# Substitutions in a nanobody designed against thymidylate kinase

The target was thymidylate kinase from an Oscillospiraceae bacterium.

Target sequence: MKCQPKAAKFPAALDKQTSKCYNKKDISSERCAMTRPLFIVFEGIDGCGKSTQLRLLSEYLQKRGRRVVTTAEPTDSATGKMLREALAGRDPRTAAEMAALFTLDRIHHNIAEDGIENCLKNGCDMLSDRYYYSSLAYQGSLVDYEWVRHMNVDCPEIRRPDLCIFLDIAPTTALSRIGRRGEQKEIYEKEETLSLVRATFMRVFDTLTDNVAIIDAGGTPEEVAAQIVAVVEPLLN

Starting nanobody, numbered sequentially along the chain: EVQLVESGGGLVQAGGSLRLSCVASGISIGLTQMAWYRQPPGNERDWVATIYLIDTEYADSVKGRFTVSRDNAKNTLYLQMNSLEPEDTATYYCWDSSENIWGQGTLVTVSS

The predicted pose of the binder on its target:
Amino acid sequence: MKCQPKAAKFPAALDKQTSKCYNKKDISSERCAMTRPLFIVFEGIDGCGKSTQLRLLSEYLQKRGRRVVTTAEPTDSATGKMLREALAGRDPRTAAEMAALFTLDRIHHNIAEDGIENCLKNGCDMLSDRYYYSSLAYQGSLVDYEWVRHMNVDCPEIRRPDLCIFLDIAPTTALSRIGRRGEQKEIYEKEETLSLVRATFMRVFDTLTDNVAIIDAGGTPEEVAAQIVAVVEPLLN
Amino acid sequence: EVQLVESGGGLVQAGGSLRLSCVASGISIGLTQMAWYRQPPGNERDWVATIYLIDTEYADSVKGRFTVSRDNAKNTLYLQMNSLEPEDTATYYCWDSSENIWGQGTLVTVSS
């Protein structure tokens, strides 16, 4: 593995076996500038712009010569399909069932052949739309918090992200972006709910040693993306 | 102690409206998923509607006629039932996901 300027990128044609060597090593000094793939997670209340910012960061990293894979939770697997039915309200489940089912979906997300661990071992950055911070906020506030935290944070098959980007947005702005309208009293109740969710995320971050960046998501997509780039750039060195 | 208490049931003519209430105590309902179910005479409980965070969902048989809502200050879940049909006759139950709690039910009878 050379410590000098990159002699070669990972060719797209390298098969899984070769790419999986993570050559890795070592060394005497630095590895190639692009040798350490990053696992970055986007969190926030609905309407905060996660999808847009995930795409913009992916494009930025690709322009910097990095290989990038994007993903989301719940996954497209069997457990993810169960979760989507429950979240939609068509198959309601208890908070404890949801906590366990999200954790199972997340374990699969980590260990699957096309999952987080193998993506990183093959030298690709992984950008995820939600991760265990969502479980700690949504399920951890309804059942024993330490149980949810232990299941996720201390699970040997659930990788800790290198960075969590929380897109912090005013609830009124989030509601406007997702088109939720109604009588004024109903709008106030929705604002209150989103405010409680936001506050819960802030408390979750206080319980963790994870690297979390709180990003003001109230500006234009370009302004928000610039803030994200500023917190991601130090990790690229 | 967590409790859910439904009220607002009664006898109504087809085409009429009723509003059901479910008052919760011992929990804050703002972050929990809550649902309405109904049990027609002699049948199993059927799912009617769910509210979770800012989202709602409805069984096909009630879409456009029923509306679930919540008042966090009163810790109360509502079901507004419009254009009622005799097939809507059932005991209606409120359910809370966080502690898997059911209310005692309120009877709705829709006459033709």
């Amino acid at each position: 593995m050379k410590c000098q300027p990159k002699a070669a990128k990972f060719p797209a044609a390298l098969d899984k076996q070769t790419s999986k060597c993570y050559n890795k090593k070592d060394i005497s000094s630095e590895r190639c500038a692009m040798t350490r793939p990053l696992f970055i997670v986007f969190e926030g209340i609905d309407g905060c712009g996660k999808s847009t910012q995930l795409r913009l960061l992916s494009e930025y990293l690709q322009k910097r010569g990095r290989r990038v894979v994007t993903t989301a939770e719940p996954t497209d697997s069997a457990t993810g399909k169960m979760l989507r039915e429950a979240l939609a309200g068509r198959d309601p489940r208890t908070a404890a069932e949801m906590a366990a089912l999200f954790t199972l979906d997340r374990i699969h997300h980590n260990i699957a052949e096309d999952g987080i661990e193998n993506c990183l071992k093959n030298g690709c950055d992984m950008l995820s739309d939600r991760y265990y911070y969502s479980s700690l906020a949504y399920q951890g506030s309804l059942v024993d918090y330490e149980w949810v935290r232990h299941m996720n944070v201390d699970c040997p098959e659930i990788r800790r992200p290198d960075l969590c980007i929380f897109l912090d947005i005013a609830p009124t702005t989030a509601l406007s972006r997702i088109g939720r309208r109604g009588e004024q009293k109903e709008i106030y109740e929705k604002e209150e709910t989103l405010s409680l969710v936001r506050a819960t995320f802030m408390r979750v971050f206080d319980t963790l040693t994870d690297n979390v960046a709180i990003i003001d998501a109230g500006g234009t997509p370009e302004e928000v993306a610039a803030q994200i780039v500023a917190v991601v750039e130090p990790l690229l060195n | 102690e967590v409790q859910l208490v439904e009220s607002g049931g009664g006898l109504v003519q087809a085409g009429g409206s009723l509003r059901l209430s479910c008052v919760a105590s011992g929990i804050s309902i703002g972050l929990t998923q809550m649902a309405w179910y109904r049990q027609p005479p002699g049948n199993e409980r059927d799912w009617v509607a769910t509210i979770y965070l800012i989202d709602t969902e409805y069984a096909d048989s009630v879409k456009g006629r029923f509306t679930v809502s919540r008042d966090n200050a009163k810790n109360t879940l509502y079901l507004q039932m419009n254009s009622l049909e005799p097939e809507d006759t059932a005991t209606y139950y409120c359910w809370d996901s966080s502690e898997n709690i059911w209310g005692q039910g309120t009877l709705v009878t829709v006459s033709s």

Nothing was measured in the lab, and every structure and effect described here was a computer prediction.

## Glu57Gln and Ser97Val

The first mutant changed two nanobody residues. Glu57 in CDR2 rested against target Ala88, while Ser97 in CDR3 touched target Thr94 and shared a backbone hydrogen bond with target Ala95. Predicted affinity rose, and this mutant became the template.

Gln57 only grazed Ala88, and Val97 settled against target Pro92. The bond to Ala95 passed to binder Ser98, and binder Trp47 lost its packing on target Gly89 and Arg90. Valine plausibly suited the nonpolar proline ring, but either substitution could have produced the gain.

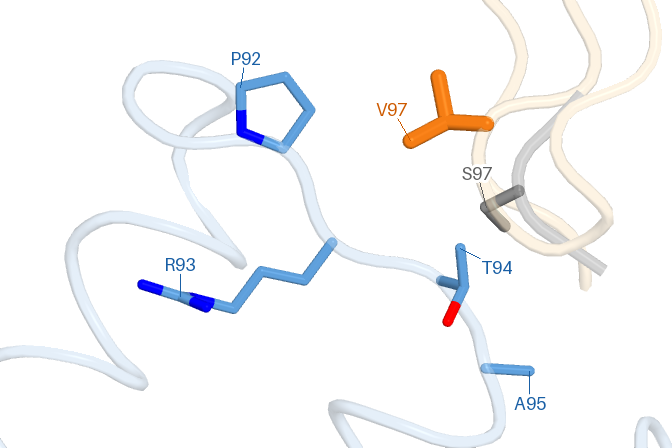
Ser97Val beside Pro92, Arg93, Thr94 and Ala95, with the old side chain gray, the new one orange and target residues blue. Each close-up shows one of several predicted models, with close polar atoms joined by dashes; the discussion ignores those that don't recur across predictions.

## Ile54Tyr

Binder Ile54, in CDR2, packed against target Lys190, Thr193 and Leu194, and its backbone hydrogen-bonded to target Arg180. The tyrosine mutant scored far below the template and was dropped.

No reliable bound arrangement emerged, so its contacts were unknown. A long aromatic side chain may simply have been too big for this site.

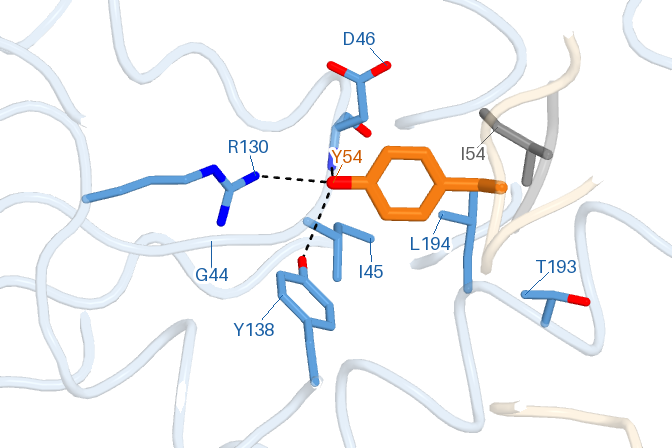
Ile54Tyr with target Asp46, Tyr138, Thr193 and Leu194.

## Leu53Phe

Next door, binder Leu53 lay against target Tyr138 and Thr193. The predicted effect of phenylalanine was strongly negative, and leucine stayed.

Again the complex could not be modelled with confidence. Both residues are hydrophobic, so size or shape was the likelier problem.

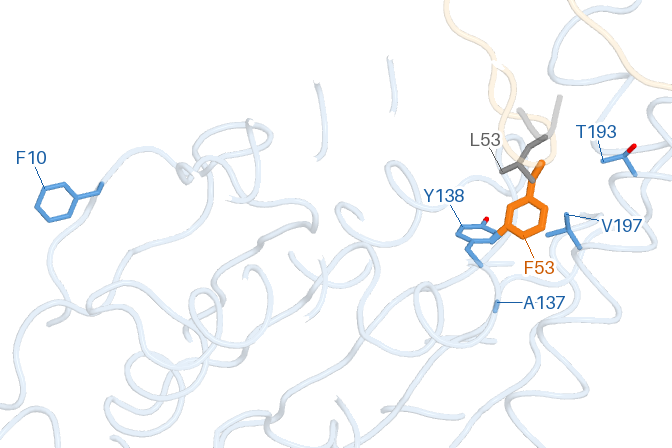
Leu53Phe with target Ala137, Tyr138, Thr193 and Val197.

## Ile54Leu

This mutant replaced the binder isoleucine lying against target Lys190, Thr193 and Leu194 with its isomer. Predicted affinity was essentially unchanged, and the template was retained.

Leu54 kept that packing and the backbone bond to target Arg180. The site apparently accepted either branching pattern at this size.

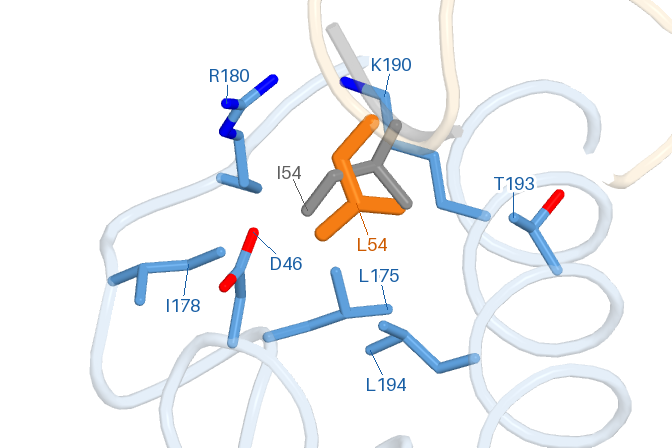
Ile54Leu among target Arg180, Lys190, Thr193 and Leu194.

## Ile54Leu and Asp55Glu

The same leucine substitution was paired with a change at binder Asp55, which formed a salt bridge with target Arg180. The pair scored level with the template and was not adopted.

Leu54 packed as before but lost its backbone bond, and Glu55 found no stable partner. Both links to Arg180 disappeared without evident cost, suggesting that they contributed little.

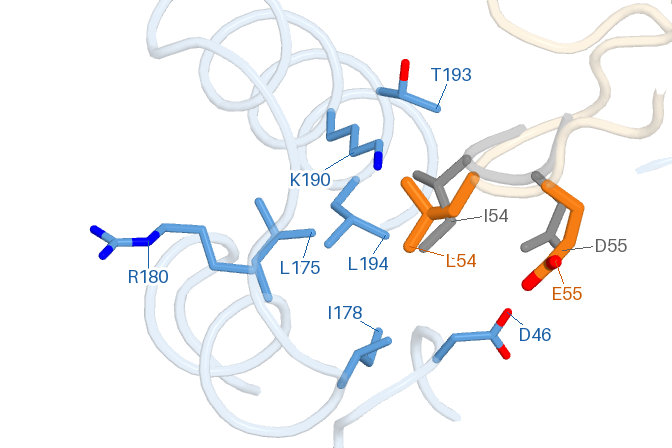
Ile54Leu and Asp55Glu near target Asp46, Arg180, Lys190, Thr193 and Leu194.

## Leu53Ile and Ser98Tyr

In the template, Leu53 contacted target Tyr138 and Thr193, and CDR3 Ser98 bonded backbone to backbone with target Ala95. The double mutant badly underperformed in silico and was discarded.

Ile53 kept Tyr138 but traded Thr193 for target Val197. Tyr98 preserved the backbone bond and added packing on target Thr94, Ala95, Met98 and Leu142. Broader contact thus did not guarantee a better prediction. Altered branching at 53 or bulk at 98 could have been responsible.

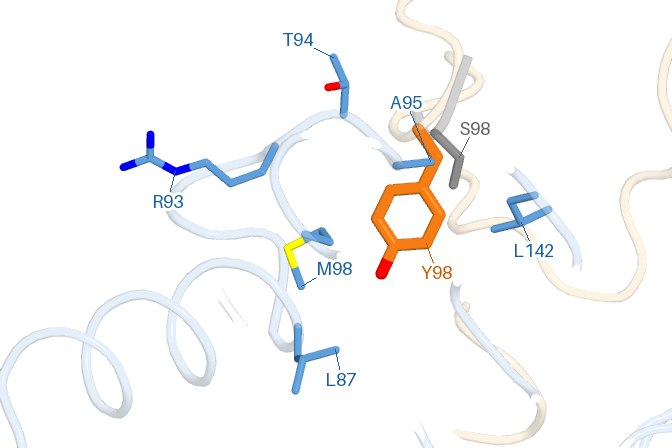
Ser98Tyr with target Thr94, Ala95, Met98 and Leu142.

## Gly30Ile

Gly30, in the nanobody's CDR1, only brushed target Thr193 and Leu196. With isoleucine the predicted effect was positive, and the substitution was carried forward.

Ile30 packed on both residues, probably covering helix surface that glycine had left exposed. The nearby framework contacts with target Glu189 also changed: Asn72 gained hydrogen bonds involving backbone atoms, Arg70 lost a salt bridge, and Asp71 came close to that like charge.

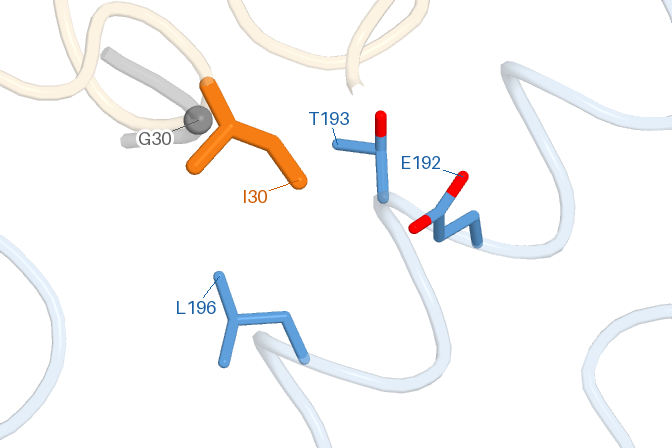
Gly30Ile beside target Glu192, Thr193 and Leu196.

## Gln57Tyr

Binder Gln57 made only glancing contact with target Ala88. The tyrosine mutant outperformed the template in silico and replaced it.

Tyr57 packed against Ala88. Its broad ring likely covered the alanine's methyl group better than a flexible, polar side chain could.

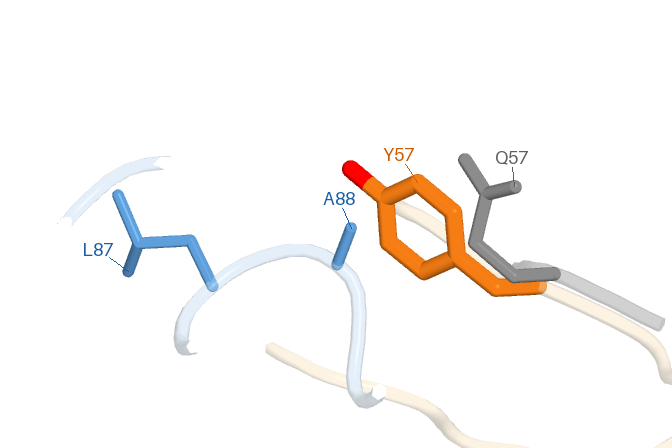
Gln57Tyr next to target Leu87 and Ala88.

## Thr32Glu

In CDR1, binder Thr32 lightly touched target Leu142. Glutamate had a neutral predicted effect, so threonine remained.

Glu32 was just as marginal a neighbour of Leu142, which may explain why the added charge mattered so little.

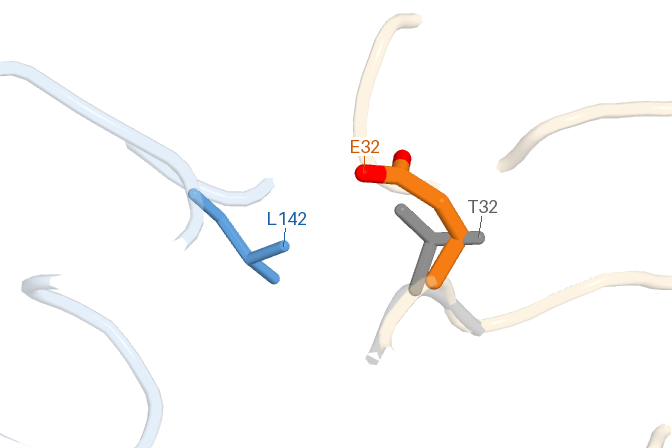
Thr32Glu near target Leu142.

## Val97Pro

Binder Val97 sat against target Pro92. When it became proline, predicted affinity fell sharply, and the template stood.

Pro97 still packed on Pro92, although binder Asn100 lost contact with target Thr94. That small difference hardly explained the drop. Proline restricts the backbone and lacks an amide hydrogen, so it may have strained CDR3.

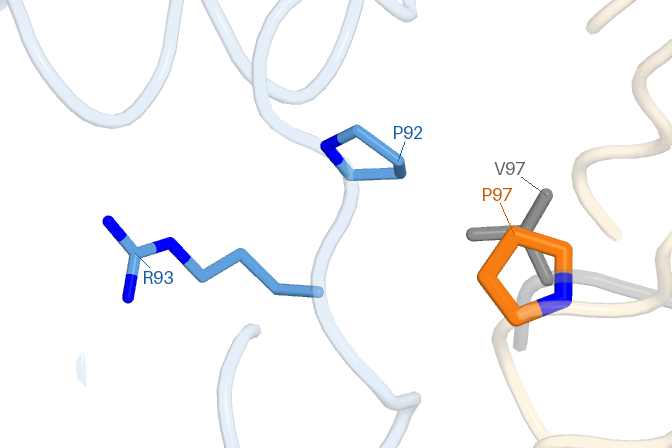
Val97Pro with target Pro92 and Arg93.

## Tyr57Asp

The binder tyrosine covering target Ala88 was exchanged for aspartate. This mutant scored below the template and was set aside.

Asp57 merely skimmed target Ala88 and Arg90, forming no salt bridge with the arginine. The lost ring packing was the likely cost, consistent with the earlier gain from tyrosine.

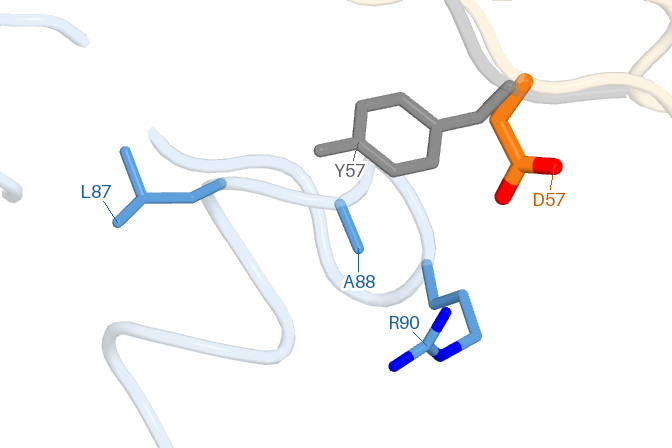
Tyr57Asp with target Leu87, Ala88 and Arg90.

## Tyr52Asp and Tyr57His

Two CDR2 tyrosines changed together: Tyr52, which packed on target Leu87, and Tyr57, which packed on target Ala88. The predicted effect was large and negative, and neither substitution was kept.

Asp52 scarcely reached Leu87, whereas His57 still packed on Ala88 and hydrogen-bonded to the Leu87 backbone. Elsewhere, binder Arg70 lost its hydrogen bond to target Thr193, while binder Leu53, Ser69 and Asn72 gained contacts with target Val197, Glu186 and Glu192, respectively. Placing a charge beside a leucine was the more obvious suspect, but neither change was tested alone.

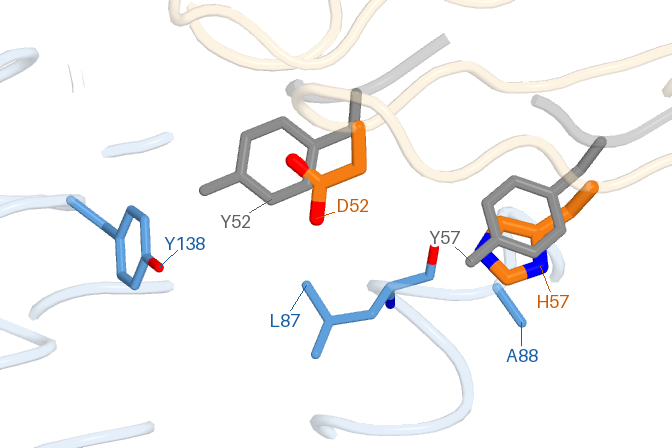
Tyr52Asp and Tyr57His with target Leu87, Ala88 and Tyr138.

## Asp55Arg and Glu99Arg

Binder Asp55 paired with target Arg180 but also sat near the like-charged target Asp46. Glu99, in CDR3, lay at the fringe of target Leu142. Reversing both charges raised predicted affinity, giving a new template.

Arg55 formed a salt bridge with Asp46 in place of the one to Arg180. Arg99 remained peripheral, and binder Asn100 lost its packing on target Thr94. Turning repulsion into attraction at 55 was a plausible explanation, though a contribution from Arg99 could not be excluded.

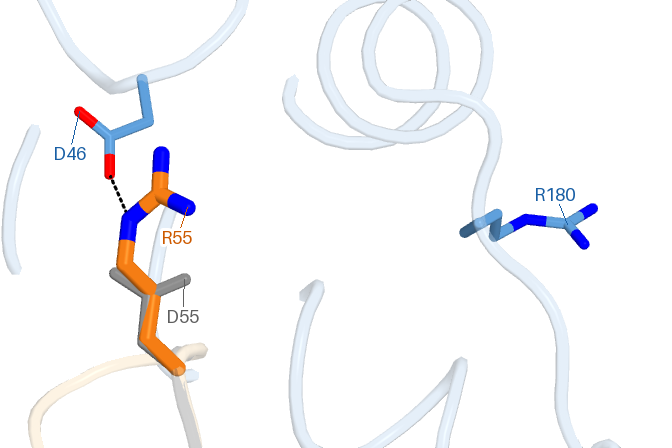
Asp55Arg with target Asp46 and Arg180.

## Val97Asn

Binder Val97, still resting on target Pro92, was replaced with asparagine. The mutant underperformed the template in silico, so valine was retained.

Asn97 kept the Pro92 contact and added a hydrogen bond to the backbone of target Arg93. That bond may not have repaid the cost of stripping water from a polar amide.

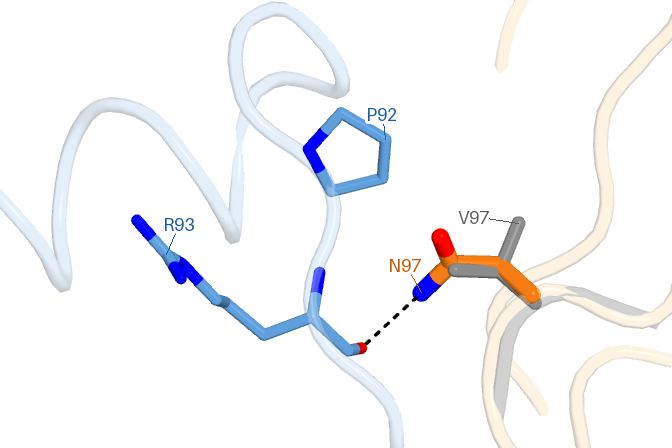
Val97Asn beside target Pro92 and Arg93.

## The final design

The best design carried Gly30Ile, Asp55Arg, Glu57Tyr (by way of glutamine), Ser97Val and Glu99Arg. It scored far above the starting nanobody, and its interface was predicted with confidence.

Final sequence: EVQLVESGGGLVQAGGSLRLSCVASGISIILTQMAWYRQPPGNERDWVATIYLIRTYYADSVKGRFTVSRDNAKNTLYLQMNSLEPEDTATYYCWDVSRNIWGQGTLVTVSS

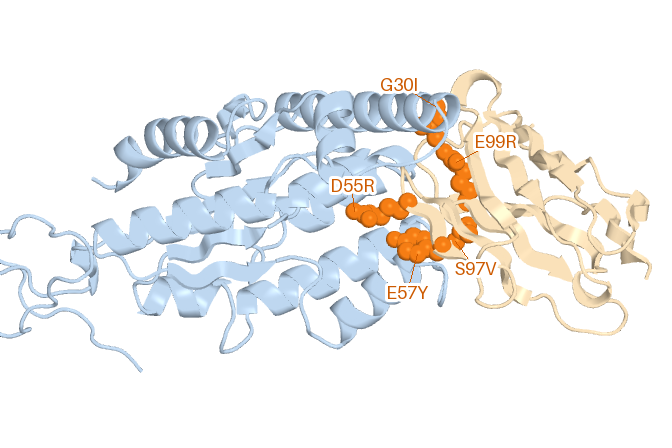
The whole final complex, with the target pale blue, the binder pale orange and side chains that differ from the start as orange spheres.

## What the predictions favor against this target

The predictions favored medium-sized aliphatic side chains around target Thr193. Binder Ile30 covered Thr193 and Leu196, Leu53 met Tyr138 and Thr193, and either isoleucine or leucine at 54 fitted against Lys190, Thr193 and Leu194.

Along the target's Leu87 to Pro92 stretch, they favored binder Tyr57 on Ala88 and Val97 on Pro92. Binder Tyr52 on Leu87 and Arg55 opposite Asp46 also looked worth keeping, although the evidence for each came from double mutants. Binder Gln33 and Ser98 supplied hydrogen bonds to the target backbone, and framework Arg70 and Asn72 bonded to the helix bearing Glu189 and Thr193. Binder position 32 tolerated threonine or glutamate.

The binder substitutions to avoid were phenylalanine at 53, tyrosine at 54, aspartate at 57, and proline or asparagine at 97, along with the pairs Leu53Ile with Ser98Tyr and Tyr52Asp with Tyr57His.